Nanobody substitutions against a Cyprinidae immunoglobulin domain protein

The target is an immunoglobulin subtype domain-containing protein from Cyprinidae, possibly a single domain of it: MKNVVDEYEITVKTGKPLKMSVLFPNADKVEKNSSGAWREVWSRTDGVQSDRLNVTDGNLIIKAFTASDAGTYRVLDSKEKTLITVTVTGEKLRFVEMLFIKHLDS

The starting nanobody, numbered sequentially along its chain, is: QVQLVESGGGLVQAGGSLRLSCVVSGSTFSYNPYGWYRQAPGKQRELVAAIRSSGAASYVDSVKGRFTISKDNAKKTVYLQMNSLKPEDTADYFCNLRIVAGYEDDVWGQGTQVTVSS

Structure prediction before any mutation:
């Protein structure tokens, strides 16, 4: 994975966790780009905006990644300066792997 | 496989100083953010200082002006310089704060104990 300074790209397999250790002491909010629009997913005052997200130890956590979690996340300070950007893409499982996982989870 | 080894803790009188070190192995050190957490007995772990890959640092209010986080990319080491220590700084100190996909890379070191006597 090639990263520019404070800009990250990461691939996550469906069903695996994603831990983004991005809630720095000066972080005020996190926004996600969904279909061309930025939406707040966390703020220091209101906490997480979705039951898909958890916060522990300064980490924003998706316990079991799905395609809807893909996108670009930006972390802003209280002056709305971007601190860090994480672009998350999903890695689709091959058909055989998907059948195997369903069988184990039955 | 990522390993994080904290050191530099000890017993110090209030007003004293300590420098903590965190050696990181098995990762692309310079690209990750890192942070120092502390956990006092019976309390939740809290992030007190963080450094981004750019080198930019941030701190919680209770340690601003007293603690300095830094890193040395060549040594793959993160530091916490702690000055003007207070008894309330007594805790186990841990380094972490990475972007991790998957369960096996989400590991913590054993930490290093700092005890500040009054």
């Amino acid at each position: 994975m090639k990263n520019v300074v404070d800009e990250y790209e990461i691939t996550v397999k469906t069903g695996k966790p994603l831990k983004m250790s991005v809630l720095f002491p000066n972080a005020d909010k996190v926004e996600k780009n969904s279909s061309g629009a930025w939406r707040e997913v966390w703020s220091r005052t209101d906490g997480v905006q979705s039951d898909r997200l958890n916060v522990t130890d300064g980490n924003l956590i998706i316990k079991a990644f799905t395609a809807s979690d893909a996108g670009t996340y930006r972390v802003l300070d209280s002056k709305e300066k971007t601190l860090i950007t994480v672009t998350v893409t999903g890695e689709k499982l091959r058909f055989v792997e998907m059948l195997f996982i369903k069988h184990l989870d039955s | 496989q990522v390993q994080l080894v904290e050191s530099g803790g000890g017993l110090v009188q209030a007003g004293g100083s300590l420098r903590l070190s965190c050696v990181v192995s098995g990762s692309t050190f310079s690209y990750n953010p890192y942070g120092w957490y502390r956990q006092a007995p019976g309390k939740q772990r809290e992030l007190v200082a963080a450094i981004r890959s750019s080198g930019a640092a941030s701190y919680v209010d209770s340690v601003k002006g007293r603690f300095t986080i830094s890193k040395d990319n060549a040594k793959k080491t993160v530091y916490l310089q702690m000055n003007s220590l207070k008894p309330e700084d007594t805790a186990d100190y841990f380094c972490n704060l990475r972007i991790v996909a998957g369960y096996e890379d989400d590991v913590w070191g054993q930490g290093t104990q700092v005890t500040v006597s009054s």

All structures and binding effects described here are computed predictions, not measurements.

The first variant is Y31R+P33I+V100I. In CDR1, Y31 rests against target N3 and hydrogen-bonds through its backbone to target Y8, while P33 lies against target Y8 and F24. In CDR3, V100 pairs its backbone with target K19. The calculation strongly disfavors the variant. The nanobody shifts, I33 keeps the aromatic contacts, I100 trades K19 for Y8, and R31 only grazes Y8. Neighbouring I99 also leaves target Y8, so the added bulk may disturb the fit around that ring.

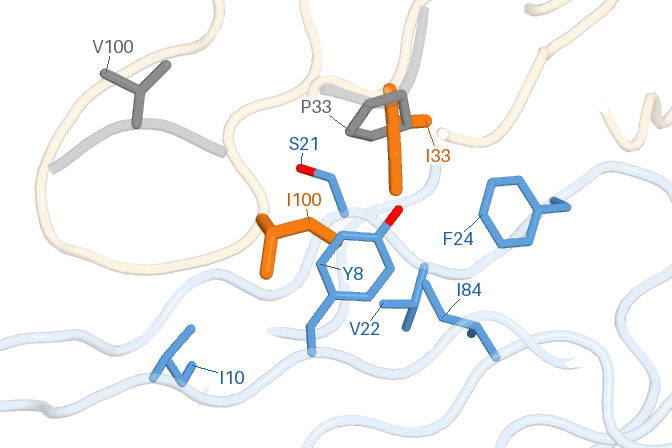
V100I and P33I near target Y8, I10 and F24, with old side chains gray, new ones orange and target residues blue. Only one of the repeated predictions is pictured each time, with dashes for its possible hydrogen bonds; the discussion ignores those that don't recur across predictions.

S53V+A101F+Y103F is also made from the starting design. S53, in CDR2, hydrogen-bonds to both the side chain and backbone of target D6, while A101 touches target I10 and Y103 touches target P17. The modelled interface deteriorates sharply, and no reliable binding position emerges. Valine cannot replace the serine hydroxyl beside D6, though either phenylalanine could share the blame.

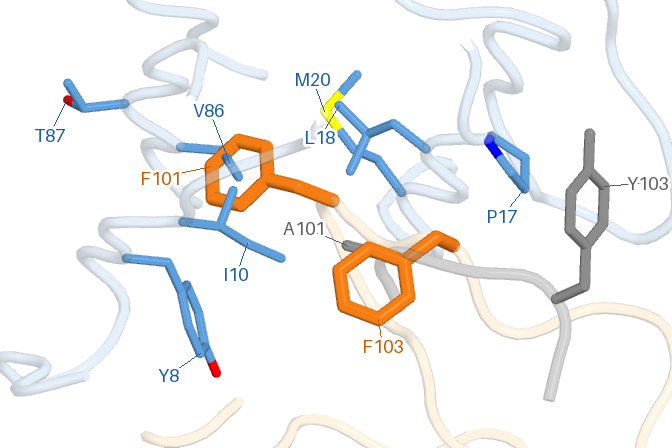
A101F and Y103F overlaid on the earlier pose, near target I10, P17 and L18.

In R52L+S54R+N96E, the nanobody's R52 starts with a salt bridge to target D6, a hydrogen bond to the backbone of target L83, and packing that includes target F24. S54 hydrogen-bonds to D6, and N96 has no lasting contact. The variant is predicted to destabilize the complex greatly. L52 keeps only the packing on F24 and L83, R54 takes over the salt bridge, E96 finds no partner, and the pose moves. Relocating the positive charge apparently cannot replace an arginine that ties several target residues together.

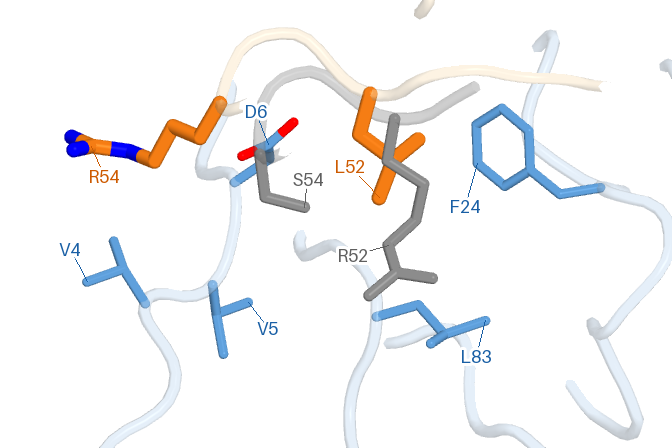
S54R and R52L with target V4, D6, F24 and L83.

L97R changes a single CDR3 residue, a leucine lying against target S21 and F24. It is heavily disfavored by the calculation, which yields no trustworthy arrangement of the chains. A charged group is probably hard to accommodate on this partly hydrophobic surface.

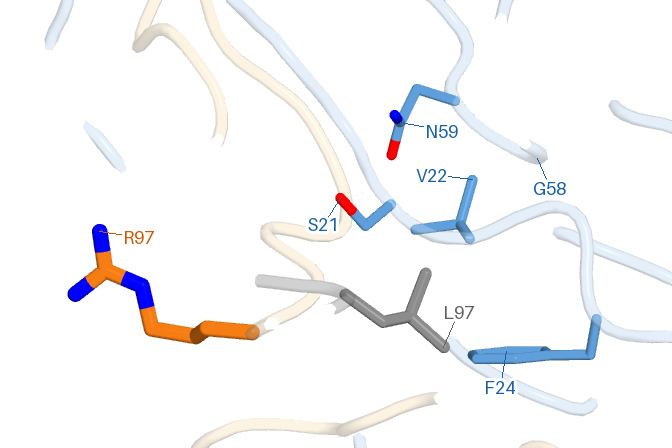
L97R overlaid on the earlier pose, beside target S21, V22 and F24.

S54G+L97D+I99N alters the serine bonded to target D6, the leucine on target S21 and F24, and I99, which sits against target Y8 and V22. The modelled interface deteriorates. D97 has no stable partner, N99 makes a backbone bond to S21 in place of its packing, and both G54 and the unchanged S53 lose hydrogen bonds to D6. Weaker hydrophobic and polar contacts probably both contribute.

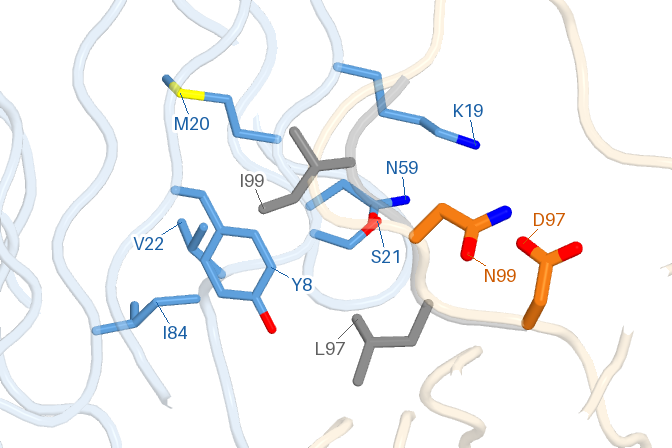
I99N and L97D near target Y8, S21 and V22.

L97F+V100L+A101D stays within CDR3, where L97 meets target S21 and F24, V100 pairs with the backbone of target K19, and A101 touches target I10. The calculation favors it, and all three substitutions are carried forward as the running best. F97 spreads across target S21, V22, L23, F24 and G58, while L100 and D101 make only light contact. Further along the loop, G102 gains a backbone bond to target T11 and Y103 a hydrogen bond to target E91. The ring plausibly fills its site better than leucine, but this variant cannot separate the contributions.

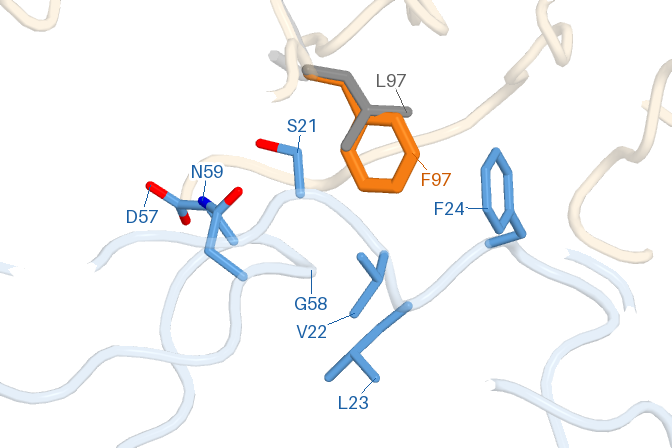
L97F among target S21, V22, L23, F24 and G58.

Y59D replaces a CDR2 tyrosine that only brushes target P25. The predicted stability is essentially unchanged, and the running best stays as it is. Aspartate brushes P25 just as lightly, suggesting that this side chain matters little to the interface.

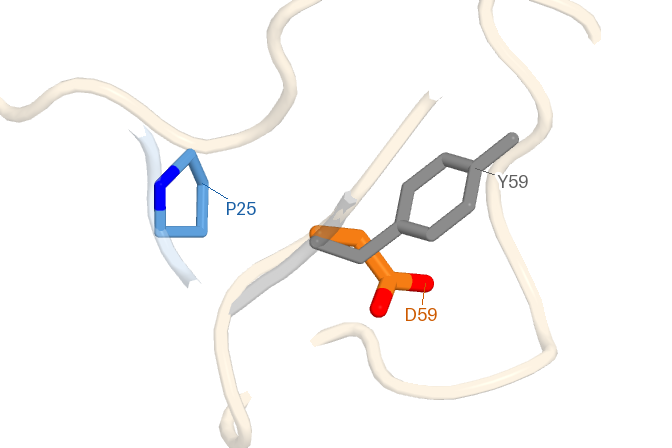
Y59D beside target P25.

Y31L+I51R+S58G involves the tyrosine at target N3 and Y8, an isoleucine at the edge of target F24, and S58, which lies against target P25 and hydrogen-bonds to target N26. The complex is predicted to be far less stable, with no dependable pose. Glycine gives up the serine side chain, and arginine at 51, a position that usually faces the nanobody's core, may strain the fold. Neither explanation is tested alone.

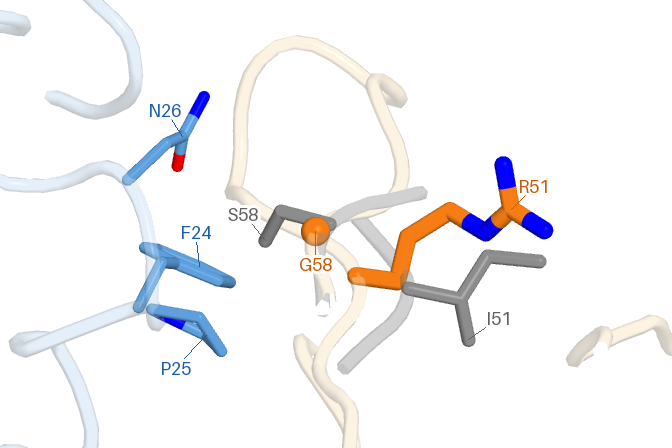
S58G and I51R overlaid on the earlier pose, near target F24, P25 and N26.

Y103R changes a tyrosine that, in the running best, leans on target K13 and hydrogen-bonds to target E91. The modelled interface improves, and this variant becomes the running best. R103 forms a salt bridge with E91 and a hydrogen bond to the backbone of target T11. The backbone bond from G102 moves from target T11 to P17, while N96 and the backbone of L100 both bond to target K19. Arginine's reach and charge seem to suit the glutamate, helping the loop settle along the target.

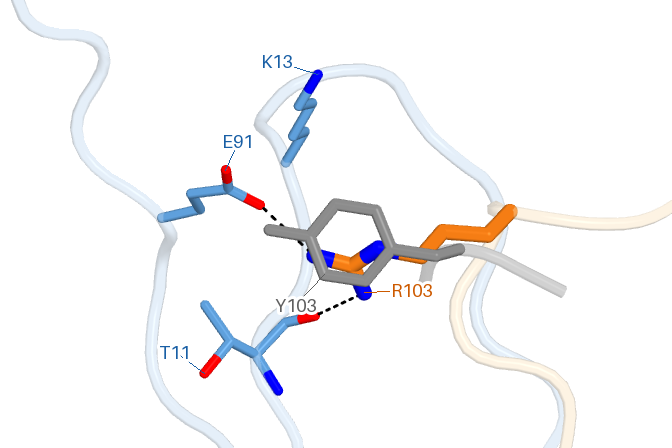
Y103R with target T11, K13 and E91.

Y31I+S58A+F97L changes the tyrosine at target N3 and Y8, the serine at target P25 and N26, and the phenylalanine spanning target S21 to F24. The calculation disfavors it by a wide margin. I31 preserves the tyrosine's contacts and A58 keeps its packing without the hydrogen bond, but L97 makes no consistent contact. The bonds from N96 to target K19 and from G102 to target P17 also disappear. Losing the ring is a likely cause, though the other changes may add to it.

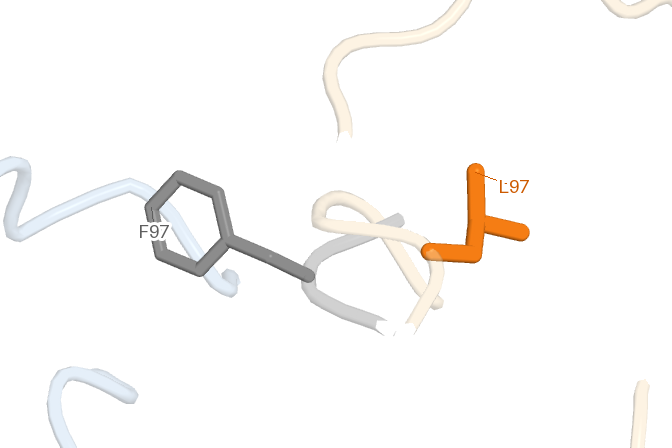
F97L with the earlier binder overlaid on the new pose and no target residues drawn.

In N32E+A50L+L100R, the original N32 skims target Y8, A50 sits against target F24, and L100 both touches target K19 and pairs with its backbone. The variant is predicted to destabilize the complex severely, and its placement is uncertain. Leucine may crowd F24, and arginine would put a positive charge beside the target's lysine, but the cause remains unresolved.

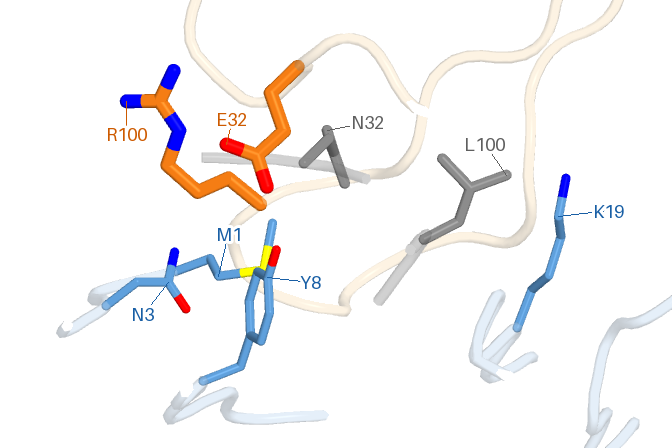
L100R and N32E overlaid on the earlier pose, near target Y8 and K19.

I99L swaps the isoleucine resting on target Y8 for its isomer. The modelled interface deteriorates drastically, leaving no credible pose. Since size and hydrophobicity hardly change, shape may be responsible: isoleucine branches next to the backbone and tends to support an extended strand. The contacts alone do not explain so large an effect.

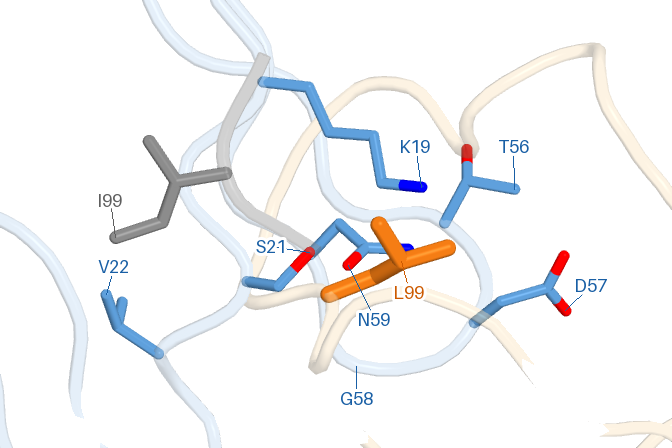
I99L overlaid on the earlier pose, near target K19, S21 and V22.

S54D replaces a serine whose backbone and side chain both hydrogen-bond to target D6. It is strongly disfavored by the calculation. Those bonds vanish, and D54 places its negative charge close to that of D6, so repulsion is the likely reason. Contacts elsewhere suffer too, including the salt bridge between framework R45 and target D57.

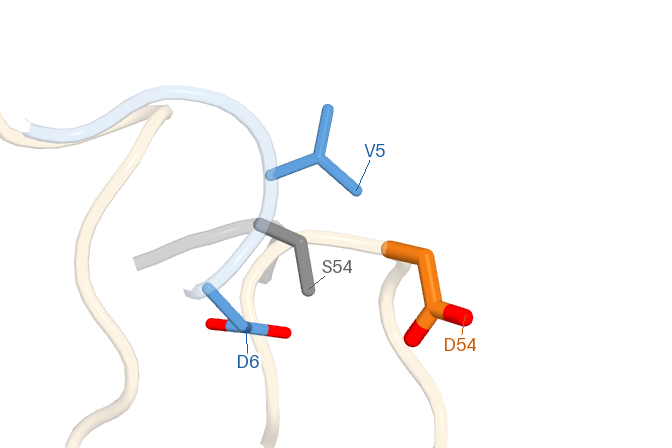
S54D next to target V5 and D6.

F97I changes only the phenylalanine covering target S21 to F24 and G58. The predicted complex is much less stable. I97 fails to hold any contact, and although neighbouring R98 engages target S21 more closely, framework Y37 and R45 lose their polar links to target D57. Hydrophobicity alone seems insufficient here, with the broad ring apparently helping to seat the rest of the nanobody.

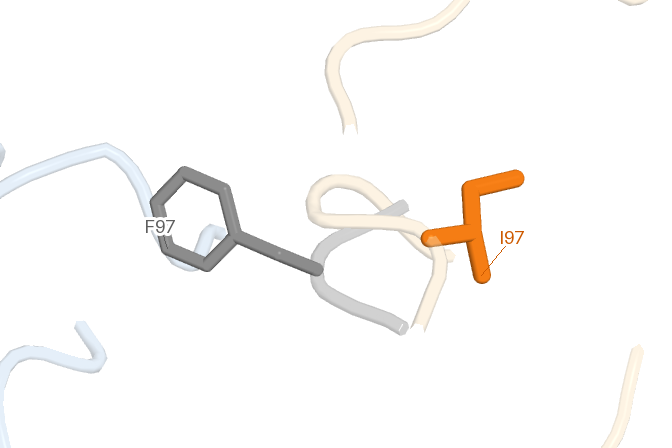
F97I with the earlier binder overlaid on the new pose and no target residues drawn.

D101A restores the starting alanine in place of an aspartate that lightly touches target T11, V12, P17 and L18. The calculation disfavors the reversal. Alanine makes the same faint contacts, but R103 loses its salt bridge to target E91. The aspartate may therefore act indirectly, by positioning the loop or the arginine.

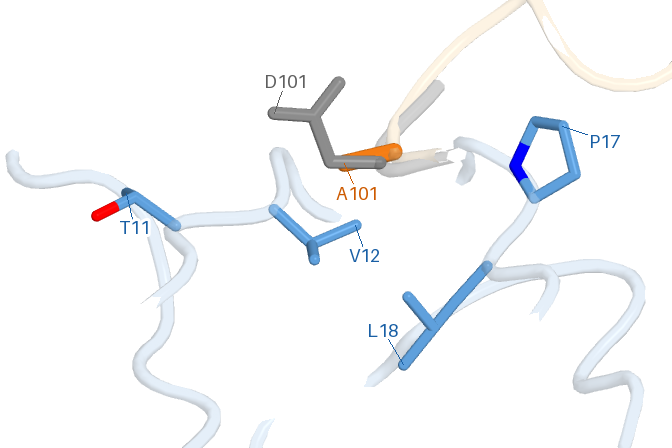
D101A with target T11, V12, P17 and L18.

N32L+I51L+F97L puts leucine at two positions on the fringes of target Y8 and F24, and in place of the ring spanning target S21 to F24. The modelled interface deteriorates markedly, with no well-defined pose. This fits the other replacements of F97, although the changes at 32 and 51 could also contribute.

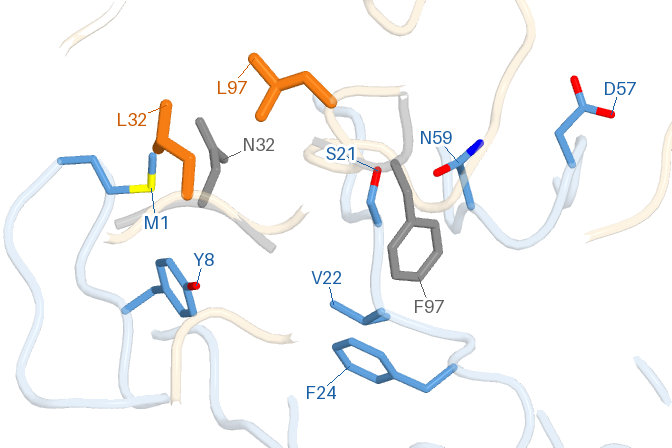
F97L and N32L overlaid on the earlier pose, near target Y8, S21, V22 and F24.

S53W replaces the serine hydrogen-bonded to the side chain and backbone of target D6. It is predicted to destabilize the complex greatly, and the chains find no convincing fit. As with valine, the hydroxyl is gone, and the large indole probably also crowds this closely bonded turn.

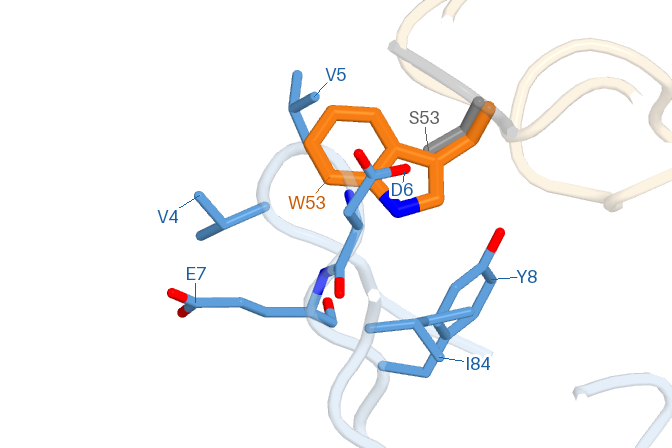
S53W overlaid on the earlier pose, near target V5, D6, E7 and Y8.

The best design overall carries L97F+V100L+A101D+Y103R. The calculation favors it far above the starting nanobody and models its interface with confidence. Its sequence is: QVQLVESGGGLVQAGGSLRLSCVVSGSTFSYNPYGWYRQAPGKQRELVAAIRSSGAASYVDSVKGRFTISKDNAKKTVYLQMNSLKPEDTADYFCNFRILDGREDDVWGQGTQVTVSS

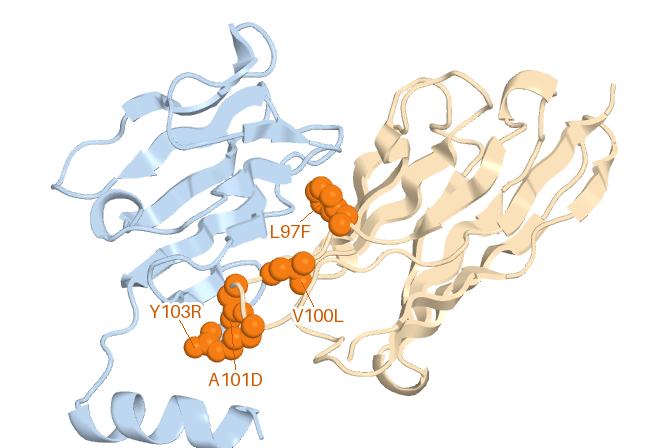
The final complex, with the target pale blue, the nanobody pale orange and the substituted side chains as orange spheres.

Against this target, the predictions favor a CDR3 with an aromatic ring at 97 covering target S21 to F24, isoleucine at 99 against target Y8, and backbone pairing with target P17 and K19. They favor arginine at 103 for target E91, apparently supported by aspartate at 101. Leucine at 100 comes with the best design but is never tested alone.

In CDR2, they favor keeping R52 and the small hydroxyl side chains of S53 and S54 around target D6. Other contacts persist in the best model without being individually tested: Y31 and P33 at target Y8, A50 at target F24, S58 at target N26, Y37 and R45 at target D57, and D106 at target K19. Position 59 tolerates aspartate as well as tyrosine.

The calculation argues against negative charge at 54, bulk at 53, and charged or smaller aliphatic side chains at 97. It also disfavors leucine at 99 and alanine at 101, so neither a conservative swap nor a lightly contacting position should be assumed harmless.